# Side-chain swaps in a minibinder against a Sordariales ABM domain

Target, an ABM domain-containing protein from Sordariales: MTLPFLVFLYPKPEKLARAEELAQIISDYVKANEPGVLQYQWFRVADDPDGPAIAVKETYADQASLDAHKETPKFAWLVKISQEEDIFRAPLKVLPIDFITGFDRR

Starting minibinder, 69 residues: NEEPPPGETPEERRQREQRLEMLRLFKRVYRKAVASGEVPEDTLRDIAEFIRYLASPEARARGKFYLPH

Computed backbone of the complex, before any changes:
Amino acid sequence: MTLPFLVFLYPKPEKLARAEELAQIISDYVKANEPGVLQYQWFRVADDPDGPAIAVKETYADQASLDAHKETPKFAWLVKISQEEDIFRAPLKVLPIDFITGFDRR
Amino acid sequence: NEEPPPGETPEERRQREQRLEMLRLFKRVYRKAVASGEVPEDTLRDIAEFIRYLASPEARARGKFYLPH
């Protein structure tokens, strides 16, 4: 059973460009190295009155794929850099979600 | 392993738990990286240094930890 998540990140305004740069780096790595990550899409939230936010749509093939993602040296590097550079202003929201209905017109 | 400070607020508890979860994560990553034999020494050293930081009094005093997903 796949594990879909909707994740919200809250970078400091002055760190938004850097957060998007880091998002590109980890996204490229995950695409190249983690076939168990089925979806990994990053969005800038438009017009958030509380300040900048990033939404991430993540889908893992199974629990083992999620665990492996969090245990890569690249993910550890991302965690370390985000802490050292003081990227975030608030705790992340990590929301497991269930599909109700919808489509992806491709 | 770490005992909570007296009078800890709910937010302080959440921050301590985030730091400790981050510490557990990095220890797991370090163990796997060593066992693989395929991770560069510079990377292993960086991970080990961050583990030491997370366990330090400096990190405890900072109080703001946000674990990515």
């Amino acid at each position: 059973m796949t594990l879909p998540f909707l994740v919200f990140l809250y970078p400091k305004p002055e760190k938004l460009a850097r957060a998007e740069e880091l998002a590109q780096i980890i996204s490229d790595y995950v695409k190249a190295n983690e076939p168990g990550v089925l979806q990994y899409q990053w969005f800038r939230v438009a017009d958030d009155p509380d300040g900048p936010a990033i939404a991430v749509k993540e889908t893992y093939a199974d629990q083992a794929s999620l665990d492996a993602h969090k245990e890569t040296p690249k993910f550890a590097w991302l965690v370390k850099i985000s802490q050292e550079e003081d990227i975030f202003r608030a705790p992340l929201k990590v929301l497991p979600i269930d599909f109700i209905t919808g489509f992806d017109r491709r | 392993n770490e005992e909570p400070p007296p009078g800890e607020t709910p937010e302080e508890r959440r921050q301590r738990e985030q730091r400790l979860e981050m510490l557990r994560l990095f220890k797991r990553v370090y163990r796997k990286a060593v066992a693989s034999g395929e991770v560069p020494e510079d990377t292993l050293r960086d991970i080990a240094e961050f583990i030491r930081y997370l366990a330090s009094p400096e990190a405890r005093a900072r109080g703001k930890f946000y674990l990515p997903h």

The site comprised a helical stretch of the target from Leu66 to Gln83, a loop from Phe88 to Leu92, and strand residues including Phe5, Val7, Glu58 and Val94. The binder met it with its first two helices and its C-terminal loop. Every structure and binding outcome here was predicted, and none was measured. Each mutant was built from the current lead, initially the starting design, and compared with it.

## The C-terminal loop and helix 1

The Y66A/L67F mutant was predicted to be a weaker binder than the current lead. Binder Tyr66 had rested against target Phe88, Ala90 and Pro91, and binder Leu67 against target Val79. The mutant could not be placed reliably on the target. Losing a ring at one position or adding one at the next could each have disturbed the fit.

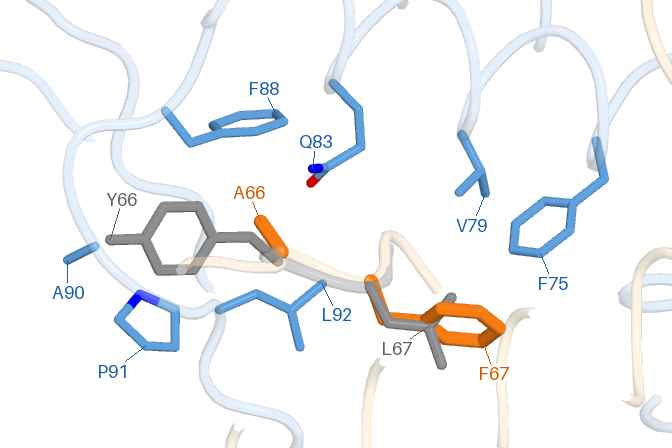
Y66A/L67F near target Val79, Phe88, Ala90 and Pro91, with old side chains in gray, new ones in orange and target residues in blue. Here and below, any dashes link polar atoms that lie close in one sampled model; a bond that most other predictions lack is treated as absent in the text.

With K64Q/Y66I, the binder was expected to hold the target about as well as before, and the lead was unchanged. Binder Gln64 kept the backbone hydrogen bond to target Gln83, and Ile66 covered Phe88, Ala90 and Pro91 as tyrosine had. This patch of the target loop apparently accepted an aliphatic side chain as well as an aromatic one.

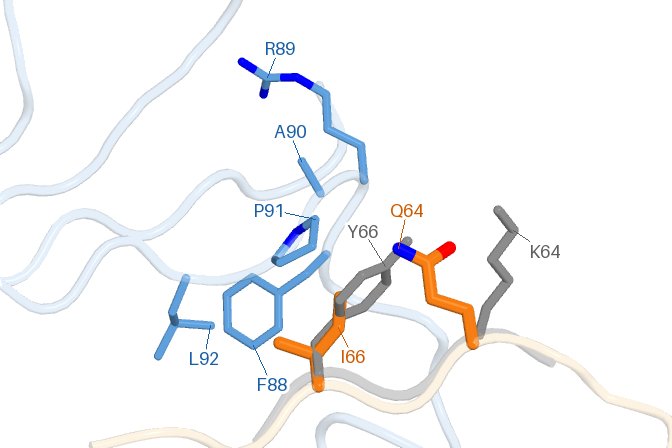
K64Q/Y66I with target loop residues Phe88 to Leu92.

In the N1S/F26Q mutant, predicted recognition of the target improved, and it became the current lead. Binder position 1 made no lasting contact as either residue. In helix 1, Phe26 had lain against target Ala76, Val79 and Lys80, whereas Gln26 touched Ala76 and hydrogen-bonded to its backbone. Binder Phe50 also gained contact with Val79. The new hydrogen bond was a plausible cause, although neither swap was tested alone.

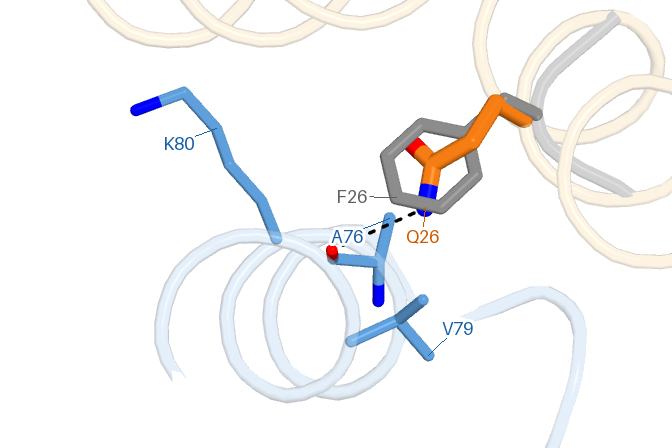
F26Q beside target Ala76, Val79 and Lys80.

K64R was predicted to be roughly neutral for binding and was not kept. Binder Arg64 retained the backbone hydrogen bond to target Gln83 and formed a salt bridge with Asp86, but also came close to the like-charged Lys12. Attraction and repulsion may have cancelled. Lysine, glutamine and arginine all supported the Gln83 bond, as expected for a main-chain interaction.

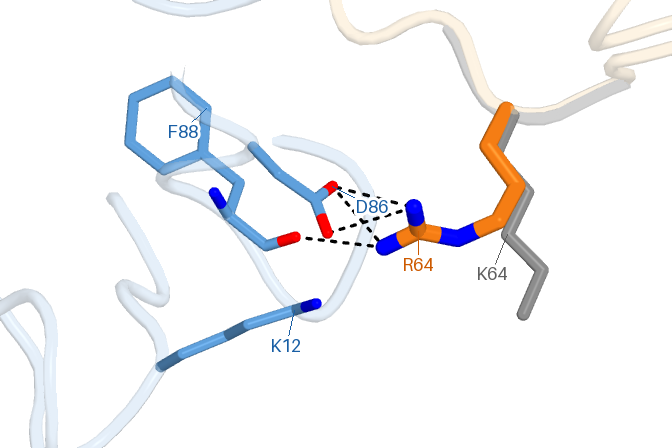
K64R with target Lys12, Asp86 and Phe88.

Computed binding after Y66H/H69Q was weaker. Binder His66 kept to target Phe88, Ala90 and Pro91 but lost the contact with Arg89 that tyrosine made in the current lead. Binder His69 had reached target Phe5, Val7, Lys70 and Val94 while hydrogen-bonding to Glu58. Gln69 preserved the Lys70 and Glu58 interactions and added backbone hydrogen bonds with target Tyr40 and His69, but left the nonpolar strand residues. The added bonds may not have repaid the lost packing, though the swaps were not separated.

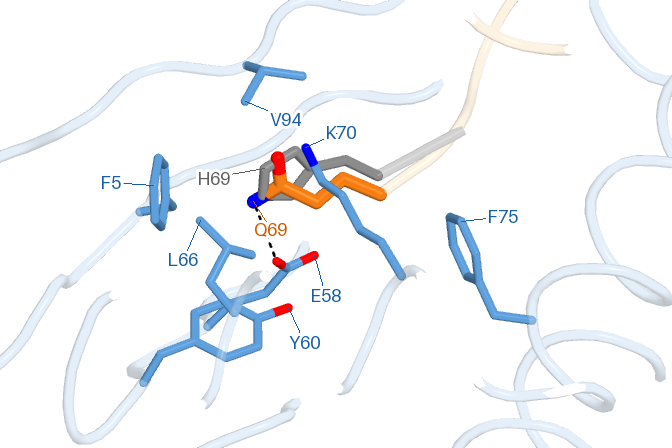
H69Q among target Phe5, Glu58, Lys70 and Val94.

## Contacts along the target's helical stretch

The F50T mutant was modelled as a far weaker binder. Phe50, in binder helix 2, had spanned target Val79, Lys80 and Gln83, and the mutant had no dependable bound structure. Threonine is short, polar and less suited to helices, and probably could not cover the surface that the ring had.

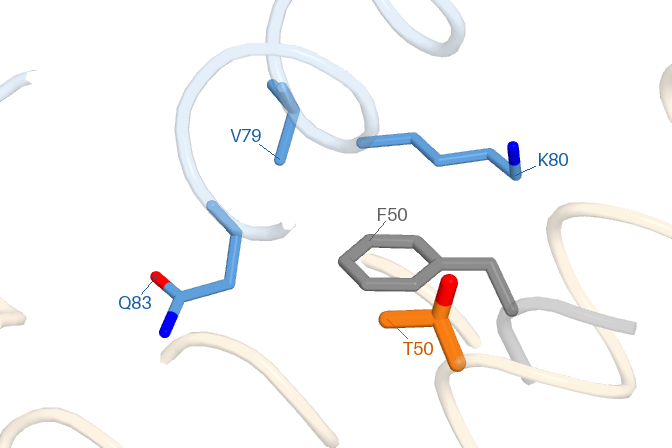
F50T, laid onto the earlier design's pose, with target Val79, Lys80 and Gln83.

With V29Y, the binder was expected to engage the target much less well. Val29, in binder helix 1, had sat against target Glu71 and Ala76. The tyrosine mutant yielded no trustworthy complex, which suggested too little room for a large ring between the helices.

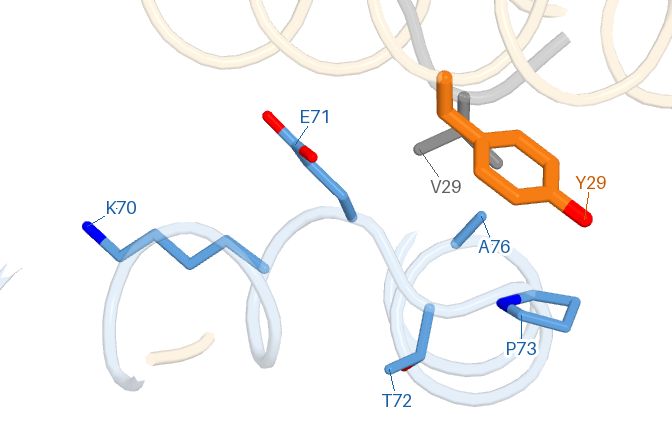
V29Y facing target Glu71, Pro73 and Ala76.

In the L67T mutant, predicted recognition was poorer than in the current lead. Binder Leu67 had leaned on target Val79, while Thr67 only grazed it and neighbors such as Phe88 and Leu92. The rest of the binder loop also shifted: Pro68 traded target Phe75 for Leu78, His69 lost target Phe5, and the backbone bond to Gln83 passed from Lys64 to Tyr66. Leucine may therefore have helped to position the loop.

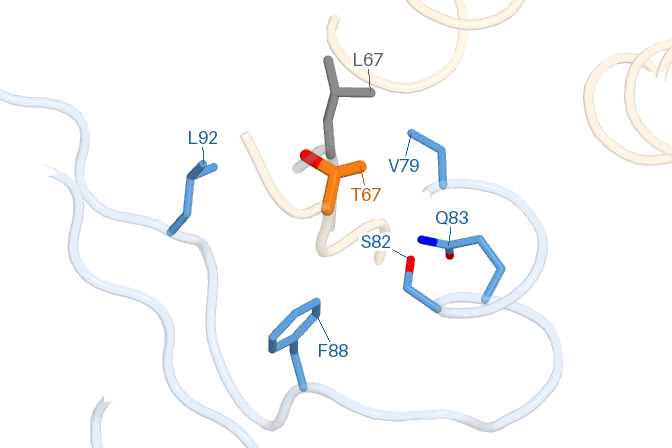
L67T with target Val79, Phe88 and Leu92.

K32D was predicted to be strongly detrimental to binding. Lys32, in binder helix 1, had formed a salt bridge with target Glu71, and the mutant's placement was uncertain. Aspartate would remove that bridge and bring a negative charge toward the glutamate, a likely reason for the loss.

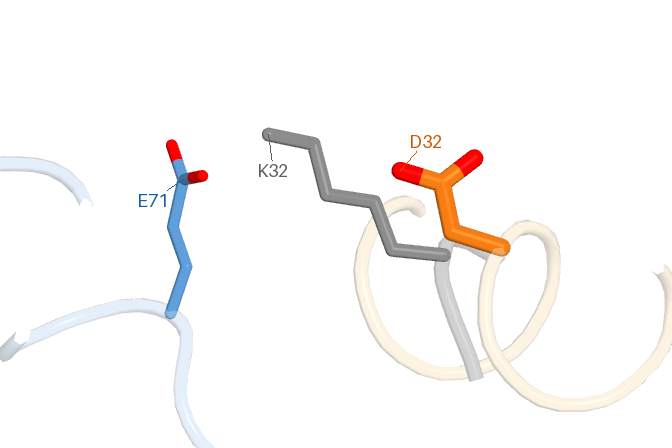
K32D opposite target Glu71.

Modelled binding after F65N was far weaker. Phe65, in the binder loop, had lain against target Gln83, and no credible binding mode emerged with asparagine. That modest contact did not readily explain so large an effect, so the ring may also have supported the loop's shape.

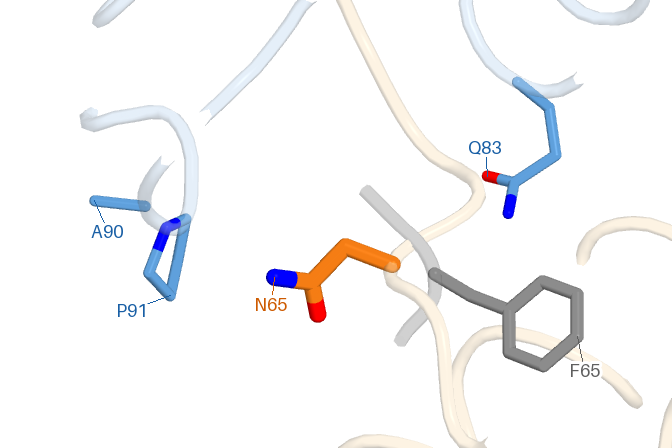
F65N, laid onto the earlier design's pose, with target Gln83, Ala90 and Pro91.

The L67I/P68G mutant was predicted to be much the weaker binder. Binder Ile67 met target Leu78 and Phe88 instead of Val79. Pro68 had covered target Phe75 and Val79, but Gly68 only brushed Phe75 and Leu92. Elsewhere, binder Gln26 lost its hydrogen bond to Ala76, Val29 lost contact with the same residue, and Lys64 lost its bond to Gln83. Less nonpolar bulk and a more flexible loop could account for this rearrangement, but neither swap was isolated.

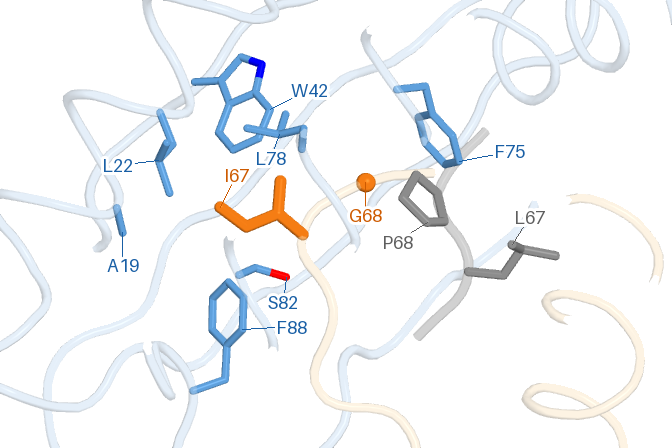
L67I/P68G, with the old binder laid onto the new pose, near target Phe75, Leu78 and Phe88.

With M22H, the binder was expected to hold the target less well. His22, in binder helix 1, still touched target Val79 as methionine had. However, binder Val29 lost target Ala76, binder His69 lost target Phe5, and the Gln83 backbone bond moved from Lys64 to Tyr66. A rigid, polar ring may have fitted against valine less well than a flexible, nonpolar chain.

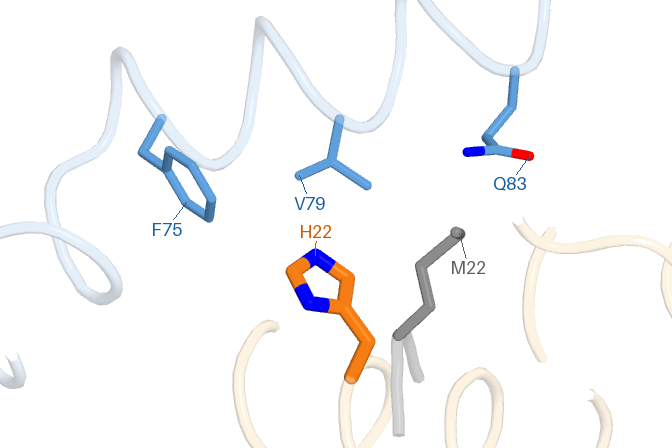
M22H with target Phe75, Val79 and Gln83.

In the V29K mutant, predicted recognition was far poorer. No reliable complex replaced the one in which binder Val29 met target Glu71 and Ala76, although lysine could in principle have paired with the glutamate. Together with the tyrosine result, this suggested a position limited by size.

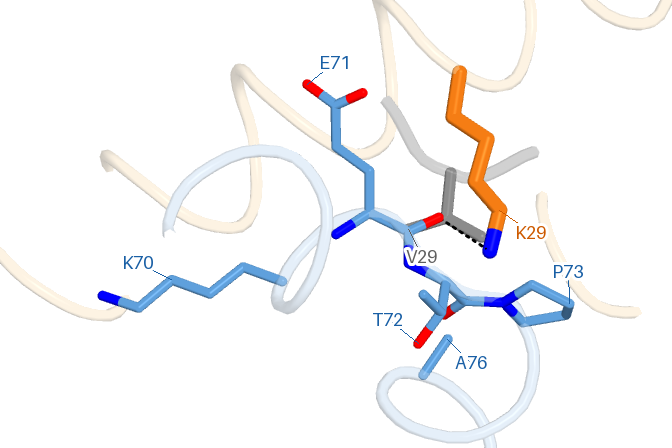
V29K facing target Lys70, Glu71 and Ala76.

P68M was predicted to be beneficial for binding, and the mutant became the current lead. Binder Met68 kept proline's contacts with target Phe75 and Val79 and extended to Leu78 and Phe88. Binder Leu67 gave up Val79, while Arg14 gained contact with target Pro91 and Arg28 with Glu71. The longer, flexible side chain probably filled this hydrophobic pocket more completely.

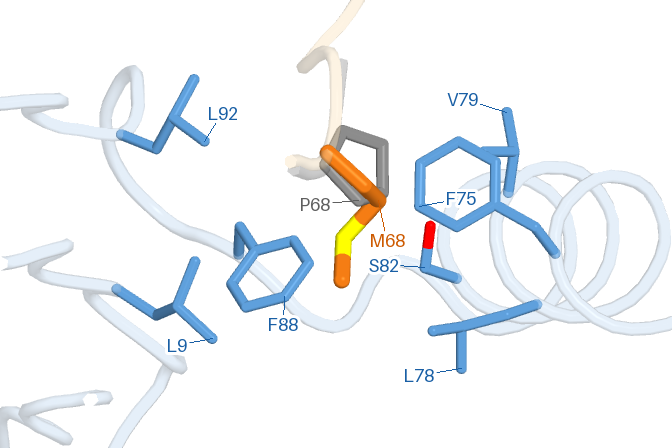
P68M among target Phe75, Leu78, Val79 and Phe88.

## The margins of the interface

Computed binding after Q18M/D42E was far weaker than that of the current lead. Neither Gln18 in binder helix 1 nor Asp42 in helix 2 had made a persistent contact with the target, yet the mutant could not be positioned with any certainty. The contacts did not explain this result.

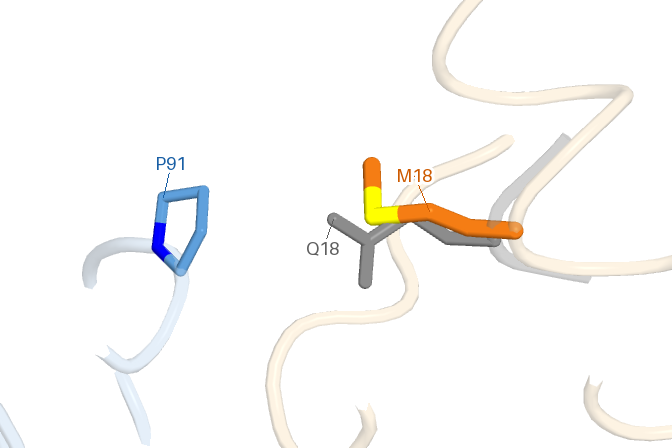
Q18M near target Pro91.

The T43E mutant was modelled as the weaker binder. Thr43, in binder helix 2, had only skimmed target Pro73, and Glu43 made no stable contact. Farther away, binder Arg14 lost target Pro91 and binder Tyr66 lost Arg89. A small shift of the whole binder was possible, but the local contacts gave no clear cause.

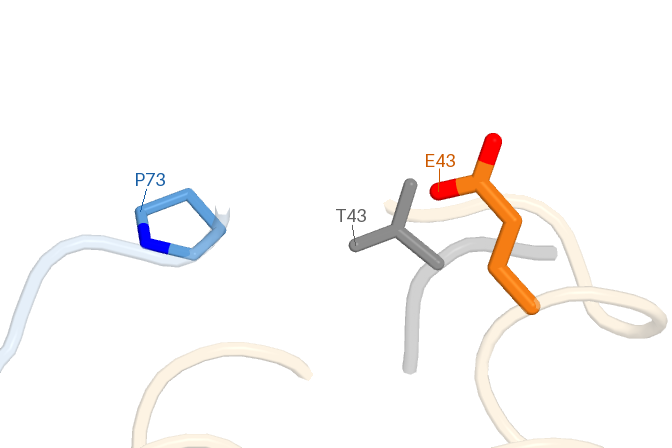
T43E near target Pro73.

## What the target wants from a binder

The best design carried N1S/F26Q/P68M. It was predicted to bind far better than the starting design, and its interface was modelled with confidence.

Final sequence: SEEPPPGETPEERRQREQRLEMLRLQKRVYRKAVASGEVPEDTLRDIAEFIRYLASPEARARGKFYLMH

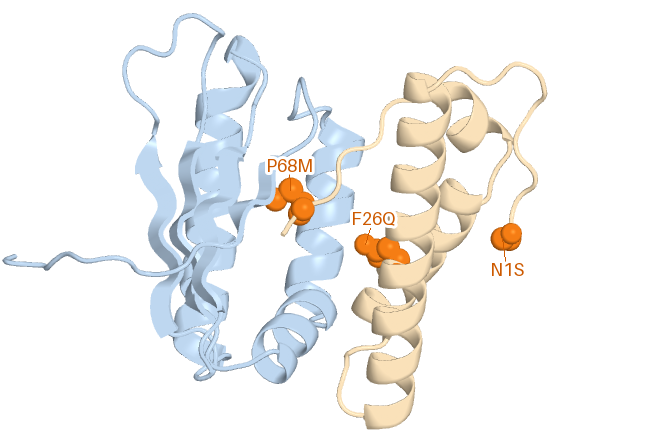
The final complex, with the target in pale blue, the binder in pale orange and side chains that differ from the start as orange spheres.

The predictions favored nonpolar coverage of the target surface around Phe75, Leu78, Val79 and Phe88. On the binder, this meant a long hydrophobic side chain such as methionine at 68, supported by Met22, Phe50, Phe65 and Leu67. Along helix 1, they favored a compact residue at 29 and a positive charge at 32, opposite target Glu71. Glutamine at 26, bonded to the backbone of target Ala76, was also favored, though only tested together with N1S.

Binder position 64 tolerated several long polar residues, and position 66 accepted tyrosine or, alongside K64Q, isoleucine against the target loop. Binder His69 combined strand packing with a hydrogen bond to target Glu58 and appeared worth keeping, although it was never varied alone.

The predictions disfavored large residues at binder position 29, acidic ones at 32 or 43, and polar replacements at 22, 50, 65 or 67. They also counted against the pairs Y66A/L67F, Y66H/H69Q, L67I/P68G and Q18M/D42E, the last of which showed that positions without steady target contacts were not necessarily free to change.